Target, the SH2 domain of bovine Ras GTPase-activating protein 1: WFHGKISKQEAYNLLMTVGQACSFLVRPSDNTPGDYSLYFRTSENIQRFKICPTPNNQFMMGGRYYNSIGDIIDHYRKEQIVEGYYLKEPV

Starting design, an 86-residue minibinder: ERMMIRRAMKLMYEVVEVAADNPRAGRAAYRVIRRVARRARNPRAKRLLYRAARYLRRLIRARPEDHDELEEMHNSTILELRLAIR

In silico complex, binder last:
Amino acid sequence: WFHGKISKQEAYNLLMTVGQACSFLVRPSDNTPGDYSLYFRTSENIQRFKICPTPNNQFMMGGRYYNSIGDIIDHYRKEQIVEGYYLKEPV
Amino acid sequence: ERMMIRRAMKLMYEVVEVAADNPRAGRAAYRVIRRVARRARNPRAKRLLYRAARYLRRLIRARPEDHDELEEMHNSTILELRLAIR
């Protein structure tokens, strides 16, 4: 699920062609070096979420702190990221 | 109050996808979100609703190169709001 060198358009193409509903990936943010974005596909739309590194070697998303991006994914496999939706298939 | 805020969160997710191309819809959603924030009694939820509204307003006015970050920040604010009202 981690895509260190793909563009936004490549991420959208992967999610819409190879992926399916509840598919997701993570890529670097274009605007802020060091930040990442979680891309999540619902039925026909893609939602994006900011992942921010913190000074103490954690990552923050949605007001929660995690020791790794993998821990963010593990959390949202169990908790709704969008109403009615959970992370399922990595792309 | 929780139900009111959950309805606003659904609106927030839906409008962010179209706000850049449909400023009228973006401004209408902005007004709804601020009204919900004004009525919210949970102080953290109130603060987060106002923050999400500010990101949406910025998104409506933003240059294309800033859209992705503003959408991402807006959506991450909604996640924090979900945490605050669970």

The binder lays its fourth helix along the target strand that carries Q47, R48, F49 and K50, with its first helix alongside. The site includes a positively charged area around target K8, R48 and K50, and a more hydrophobic one around F49, M61 and Y76. All structures and binding effects described here are computed predictions, not laboratory measurements. Each design is compared with the working design, the best so far, and replacements always refer to the binder.

Q: Binder E71, in the fourth helix, forms a salt bridge with target R48. What does E71→R do?

A: The modelled interface is essentially unchanged, and the replacement is not kept. R71 puts a positive charge near target R48, and binder E72 also loses its bridge to that residue. The pairing at position 71 seems to contribute little, though new contacts between binder Y13 and target Q47 may offset a loss.

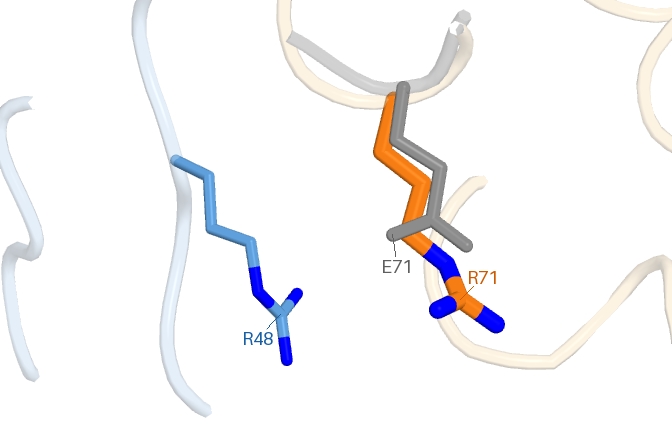
E71→R beside target R48, with the old side chain in gray, the new one in orange and the target in blue. Throughout, dashed lines are the polar contacts of just the one model drawn; only those that persist from model to model count as bonds in the text.

Q: Binder D66 only grazes target N31, while binder E72 hydrogen-bonds to target S37, lies against R48, F49 and K50, and forms salt bridges with R48 and K50. What follows from D66→L with E72→D?

A: The modelled interface deteriorates, so the starting design stays. L66 remains marginal. D72 keeps its links to target S37 and R48 but loses the K50 salt bridge and the packing against R48 and F49. Aspartate's shorter reach is a plausible cause, although this pair does not isolate it.

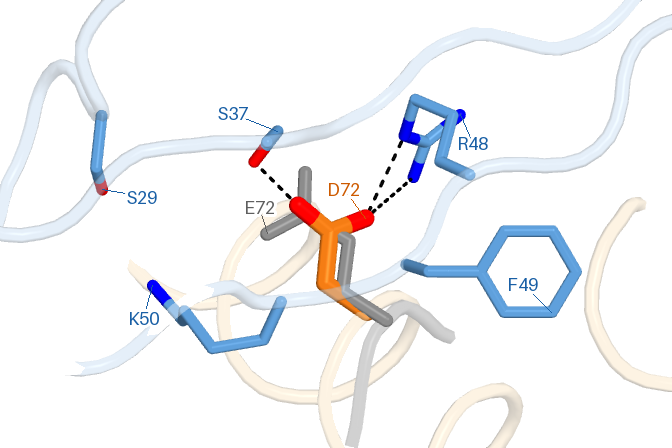
E72→D among target S37, R48, F49 and K50.

Q: What if E71→Q and E72→Y neutralize both of these glutamates beside target R48?

A: The modelled interface holds level, and neither is adopted. Q71 hydrogen-bonds to target R48, while Y72 bonds to target S37 and rests against R48, F49 and K50. Binder E69 picks up a salt bridge with target K50. Reach and a polar tip may matter more at position 72 than charge itself.

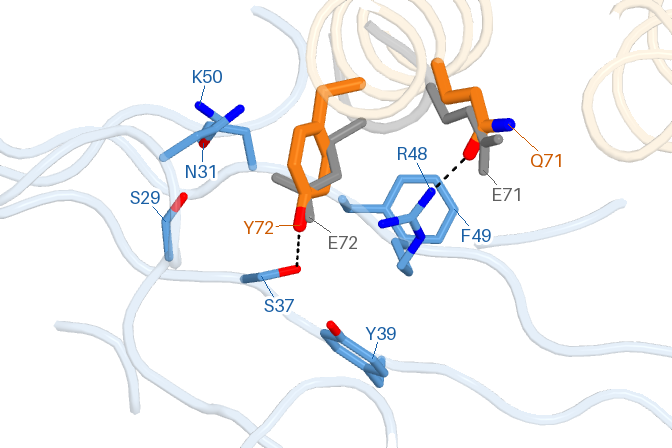
E72→Y and E71→Q with target S37, R48, F49 and K50.

Q: Binder Y13, in the first helix, rests on target F49, and binder E17, in a loop, just brushes target Q47. How do Y13→F and E17→P fare?

A: Together they improve the modelled interface, and both enter the working design. F13 lies against target F49 and V82 and makes a backbone hydrogen bond with Q47, while P17 meets target N45. Binder R82 trades its salt bridge with target E83 for bonds to the backbone of target Q80 and I81. Phenylalanine may suit these nonpolar neighbours, and proline may steady the loop, but the credit cannot be divided.

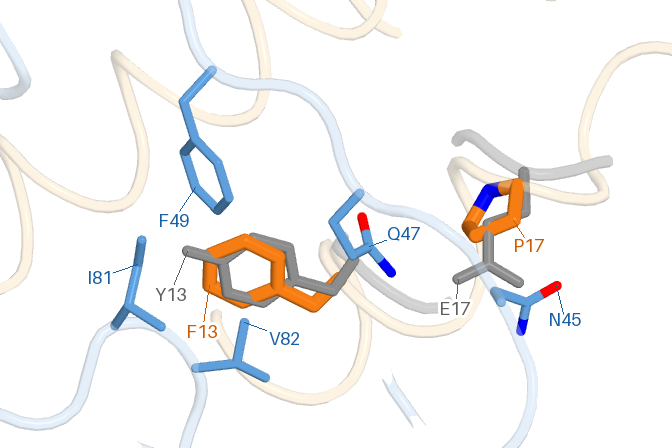
Y13→F and E17→P near target N45, Q47, F49 and V82.

Q: Binder E72 bonds with target S37 and K50, and binder L83, late in the fourth helix, leans on target R64. What comes of E72→W with L83→E?

A: The modelled interface deteriorates sharply, and the pair is dropped. W72 touches target S29, R48 and K50 but lacks the S37 hydrogen bond and the K50 salt bridge, and binder M73 loses contact with K50. E83 in the binder gains a salt bridge to target R64. Either a bulky ring in a polar spot or the loss of leucine's hydrophobic surface could be responsible.

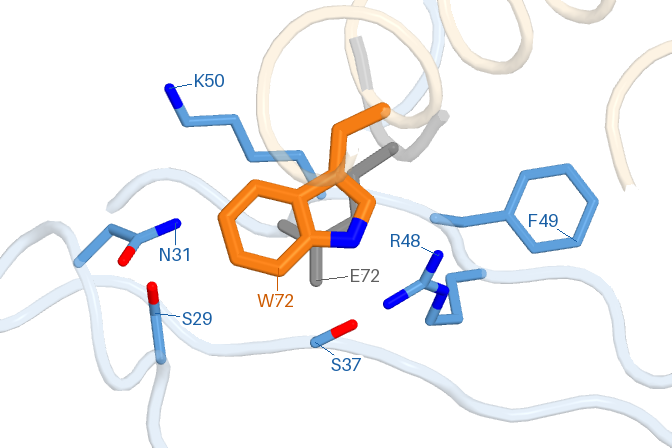
E72→W among target S29, S37, R48 and K50.

Q: What does E72→D do alone, shortening the side chain that spans target S37, R48, F49 and K50?

A: It makes the modelled interface deteriorate, so glutamate stays. D72 still bonds to target S37, but its salt bridge goes to R48 instead of K50 and it no longer packs against R48. Since the charge is the same, the missing methylene group probably accounts for a poorer fit.

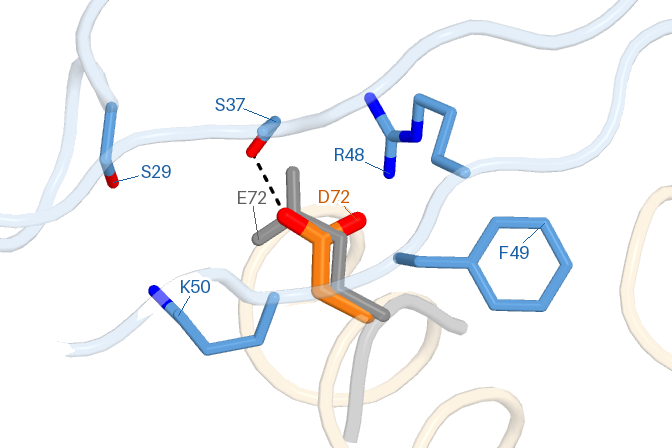
E72→D with target S29, S37, R48, F49 and K50.

Q: Binder R6, in the first helix, forms a salt bridge with target E83. What happens when R6→H accompanies E72→D, next to target S37 and K50?

A: The modelled interface deteriorates, and neither is retained. H6 scarcely reaches target E83. D72 keeps the packing and the bond to target S37, adds a backbone hydrogen bond with K50, and again pairs its charge with R48 instead of K50. Aspartate alone is already unfavorable, so the effect of histidine is unclear.

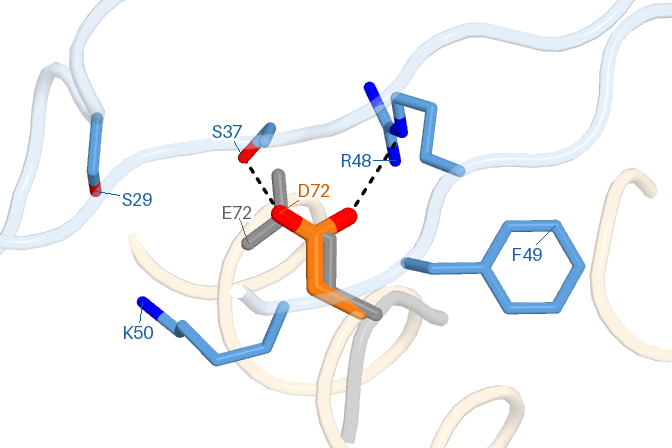
E72→D beside target S37 and the strand residues R48, F49 and K50.

Q: Binder E69 touches target N31 and pairs with K50, while binder R82 bonds to the backbone of target Q80 and I81. What is the effect of E69→R with R82→Y?

A: The modelled interface deteriorates, leaving the working design as it is. R69 has little contact with target N31, and Y82 bonds to the backbone of target E83 instead. Target K50 also loses its salt bridge with binder E72, its packing with M73 and its hydrogen bond with S76. A positive charge near that lysine may unsettle the area, though the tyrosine could contribute.

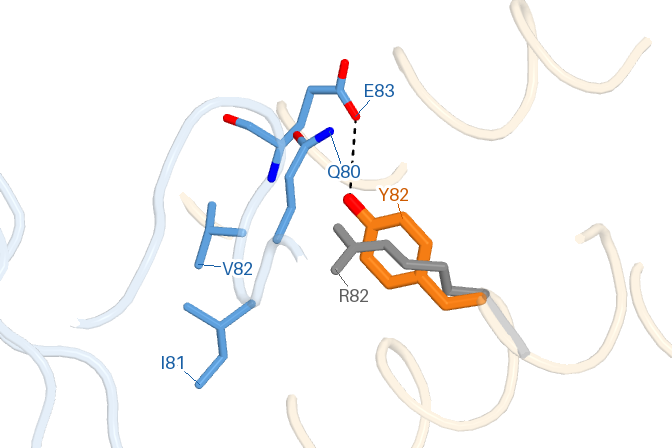
R82→Y near target Q80, I81, V82 and E83.

Q: Binder S76, midway along the fourth helix, hydrogen-bonds to the backbone of target K50. What does S76→N bring?

A: The modelled interface improves greatly, and N76 joins the working design. It keeps the backbone bond and also packs against target K50. Binder R82 returns from the target backbone to its salt bridge with target E83. The gain belongs to this single replacement, probably because the longer amide fills space that serine leaves open while still satisfying the strand's backbone.

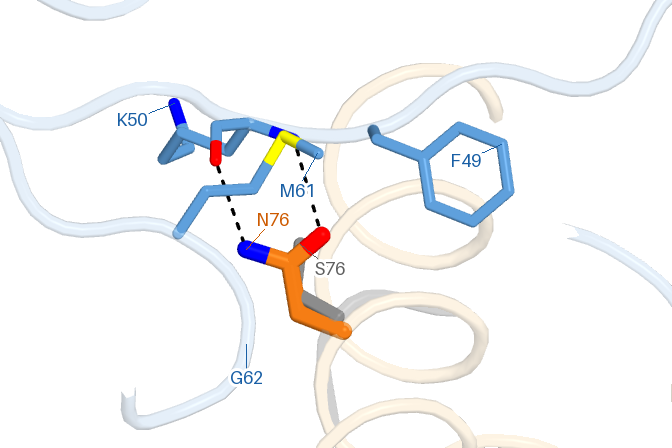
S76→N among target F49, K50, M61 and G62.

Q: Binder N75 hydrogen-bonds to target Q47 and the R48 backbone and rests on F49, while binder L83 lies against target G63 and R64. What about N75→I with L83→W?

A: The modelled interface deteriorates severely, and both are discarded. The binder cannot be placed reliably, so no new contacts can be described. Isoleucine's side chain cannot make asparagine's hydrogen bonds, and tryptophan may crowd the target, but both explanations are conjecture.

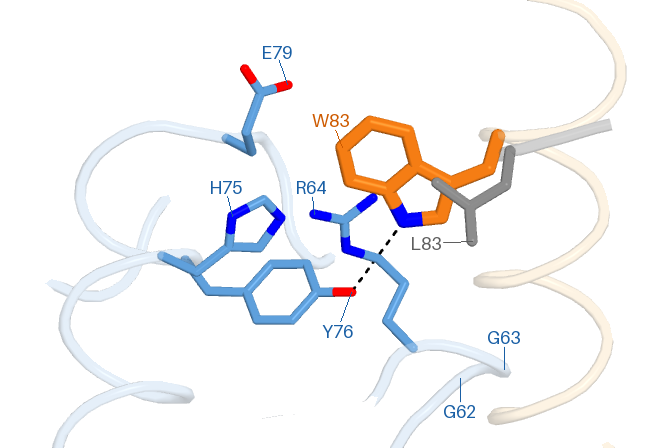
L83→W with target G62, G63, R64 and Y76.

Q: Binder F13 contacts target Q47, F49 and V82, and binder E69 now hydrogen-bonds to target N31. How does the design respond to F13→N with E69→T?

A: There is no clear change in the modelled interface, and the working design stands. N13 gives up target F49 but keeps V82 and the backbone bond with Q47. T69 preserves the bond to target N31. These surviving contacts may be enough, suggesting that position 13 can do without an aromatic ring.

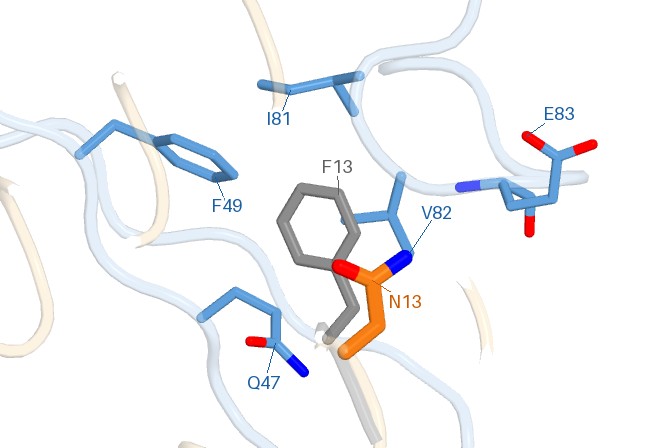
F13→N near target Q47, F49 and V82.

Q: Binder E80, in the fourth helix, lies over the target loop residues G62 and G63. What does E80→D change?

A: With aspartate the modelled interface deteriorates, so E80 remains. D80 still touches both glycines and adds a backbone hydrogen bond with target G62, while binder P17 loses target N45 and Q47. The local contacts do not explain the result, though a small shift of the whole binder might.

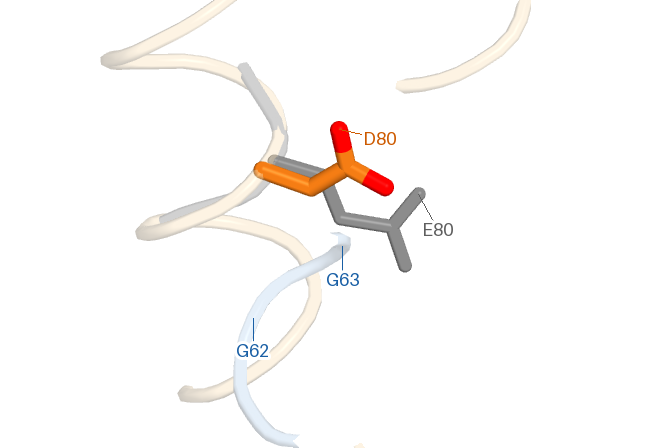
E80→D beside target G62 and G63.

Q: Binder L79 nestles among target F49, M61, G62 and Y76, and binder E72 bonds with target S37 and K50. Where do E72→M and L79→Y lead?

A: A large deterioration of the modelled interface follows, and neither is carried forward. The predicted arrangement is too uncertain to read contacts from. Methionine lacks glutamate's polar tip, and tyrosine may be too large for the hydrophobic space that leucine occupies. Either or both could be at fault.

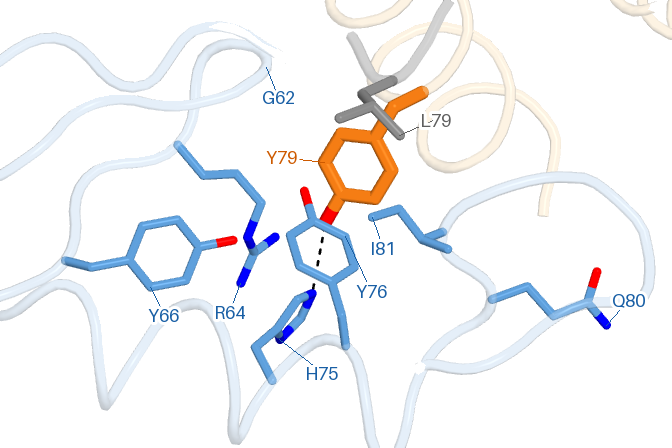
L79→Y among target G62, R64, Y76 and I81.

Q: Binder F13 sits against target F49 and V82, whereas binder E65 only skims target N31. What results from F13→A with E65→N?

A: The modelled interface deteriorates, and the pair is set aside. A13 loses that packing and the backbone bond with target Q47, while N65 remains peripheral. Position 13 is the likelier cause, since phenylalanine and asparagine both reach target V82 and alanine does not.

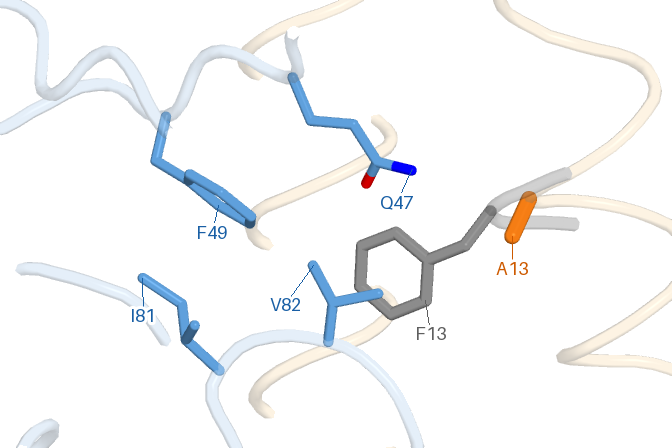
F13→A with target Q47, F49, I81 and V82.

Q: Binder P17 touches target N45 and Q47 from its loop. What does P17→A do?

A: It leaves the modelled interface much as it is, and proline stays. A17 keeps only target N45, and binder R6 loses its salt bridge with target E83. Neither the proline ring nor that bridge appears essential here.

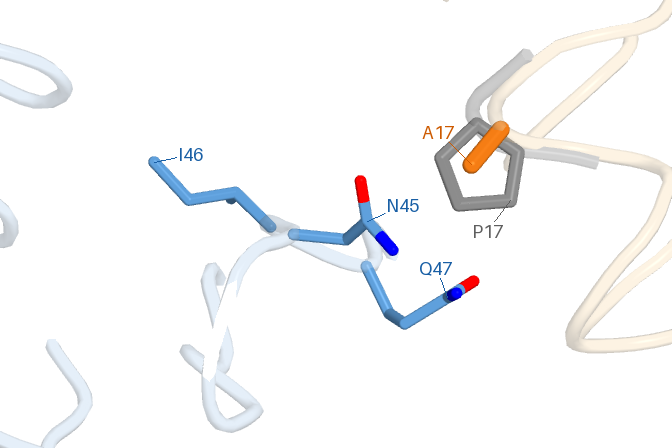
P17→A beside target N45, I46 and Q47.

Q: Binder R27, in the second helix, has no lasting contact with the target, and binder E71 pairs with target R48. How do R27→Y and E71→R turn out?

A: The modelled interface is about the same, so neither is taken up. Y27 likewise makes no persistent contact, R71 sits near the like charge of target R48, and binder P17 loses target Q47. Again the salt bridge at position 71 seems dispensable.

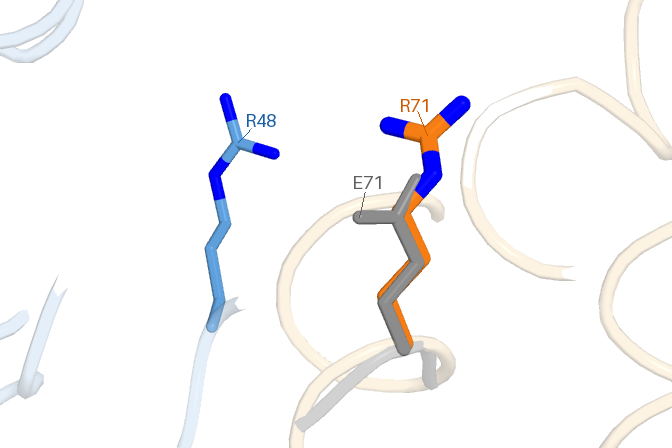
E71→R next to target R48.

The best design overall carries Y13→F, E17→P and S76→N, and its modelled interface is confidently predicted and greatly improved over the start: ERMMIRRAMKLMFEVVPVAADNPRAGRAAYRVIRRVARRARNPRAKRLLYRAARYLRRLIRARPEDHDELEEMHNNTILELRLAIR

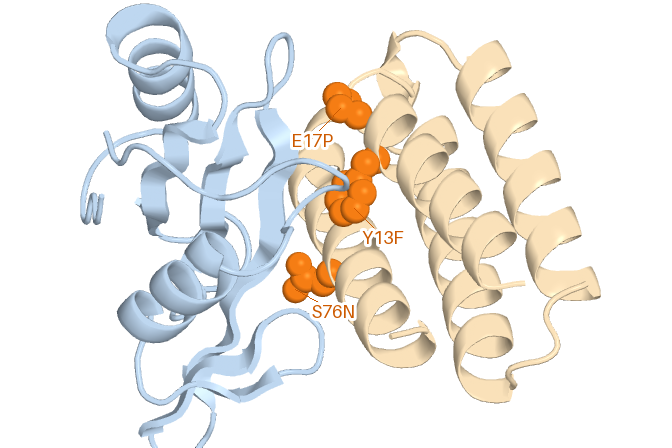
The whole final complex, with the target in pale blue, the binder in pale orange and the side chains that differ from the start as orange spheres.

Against this target, the predictions favor a helix whose polar side chains both hydrogen-bond to the Q47 to K50 strand and pack against it. Asparagine at binder position 76 gives the clearest gain. Position 72 does best with a long side chain whose polar tip reaches target S37, either glutamate or, alongside Q71, tyrosine. Position 80 prefers glutamate to aspartate, and position 13 appears to need a side chain that reaches target V82. Binder N75 on the strand, L79 in the hydrophobic patch and L83 by target R64 are worth preserving, though the evidence comes only from paired replacements.

The predictions tolerate charge reversal at binder position 71 and alanine at 17. They disfavor shortening the acids at 72 or 80 and, less certainly, alanine at 13 or arginine at 69 combined with tyrosine at 82. Most of all, they disfavor pairs that put a hydrophobic residue at 72 or 75 while also replacing the leucine at 79 or 83.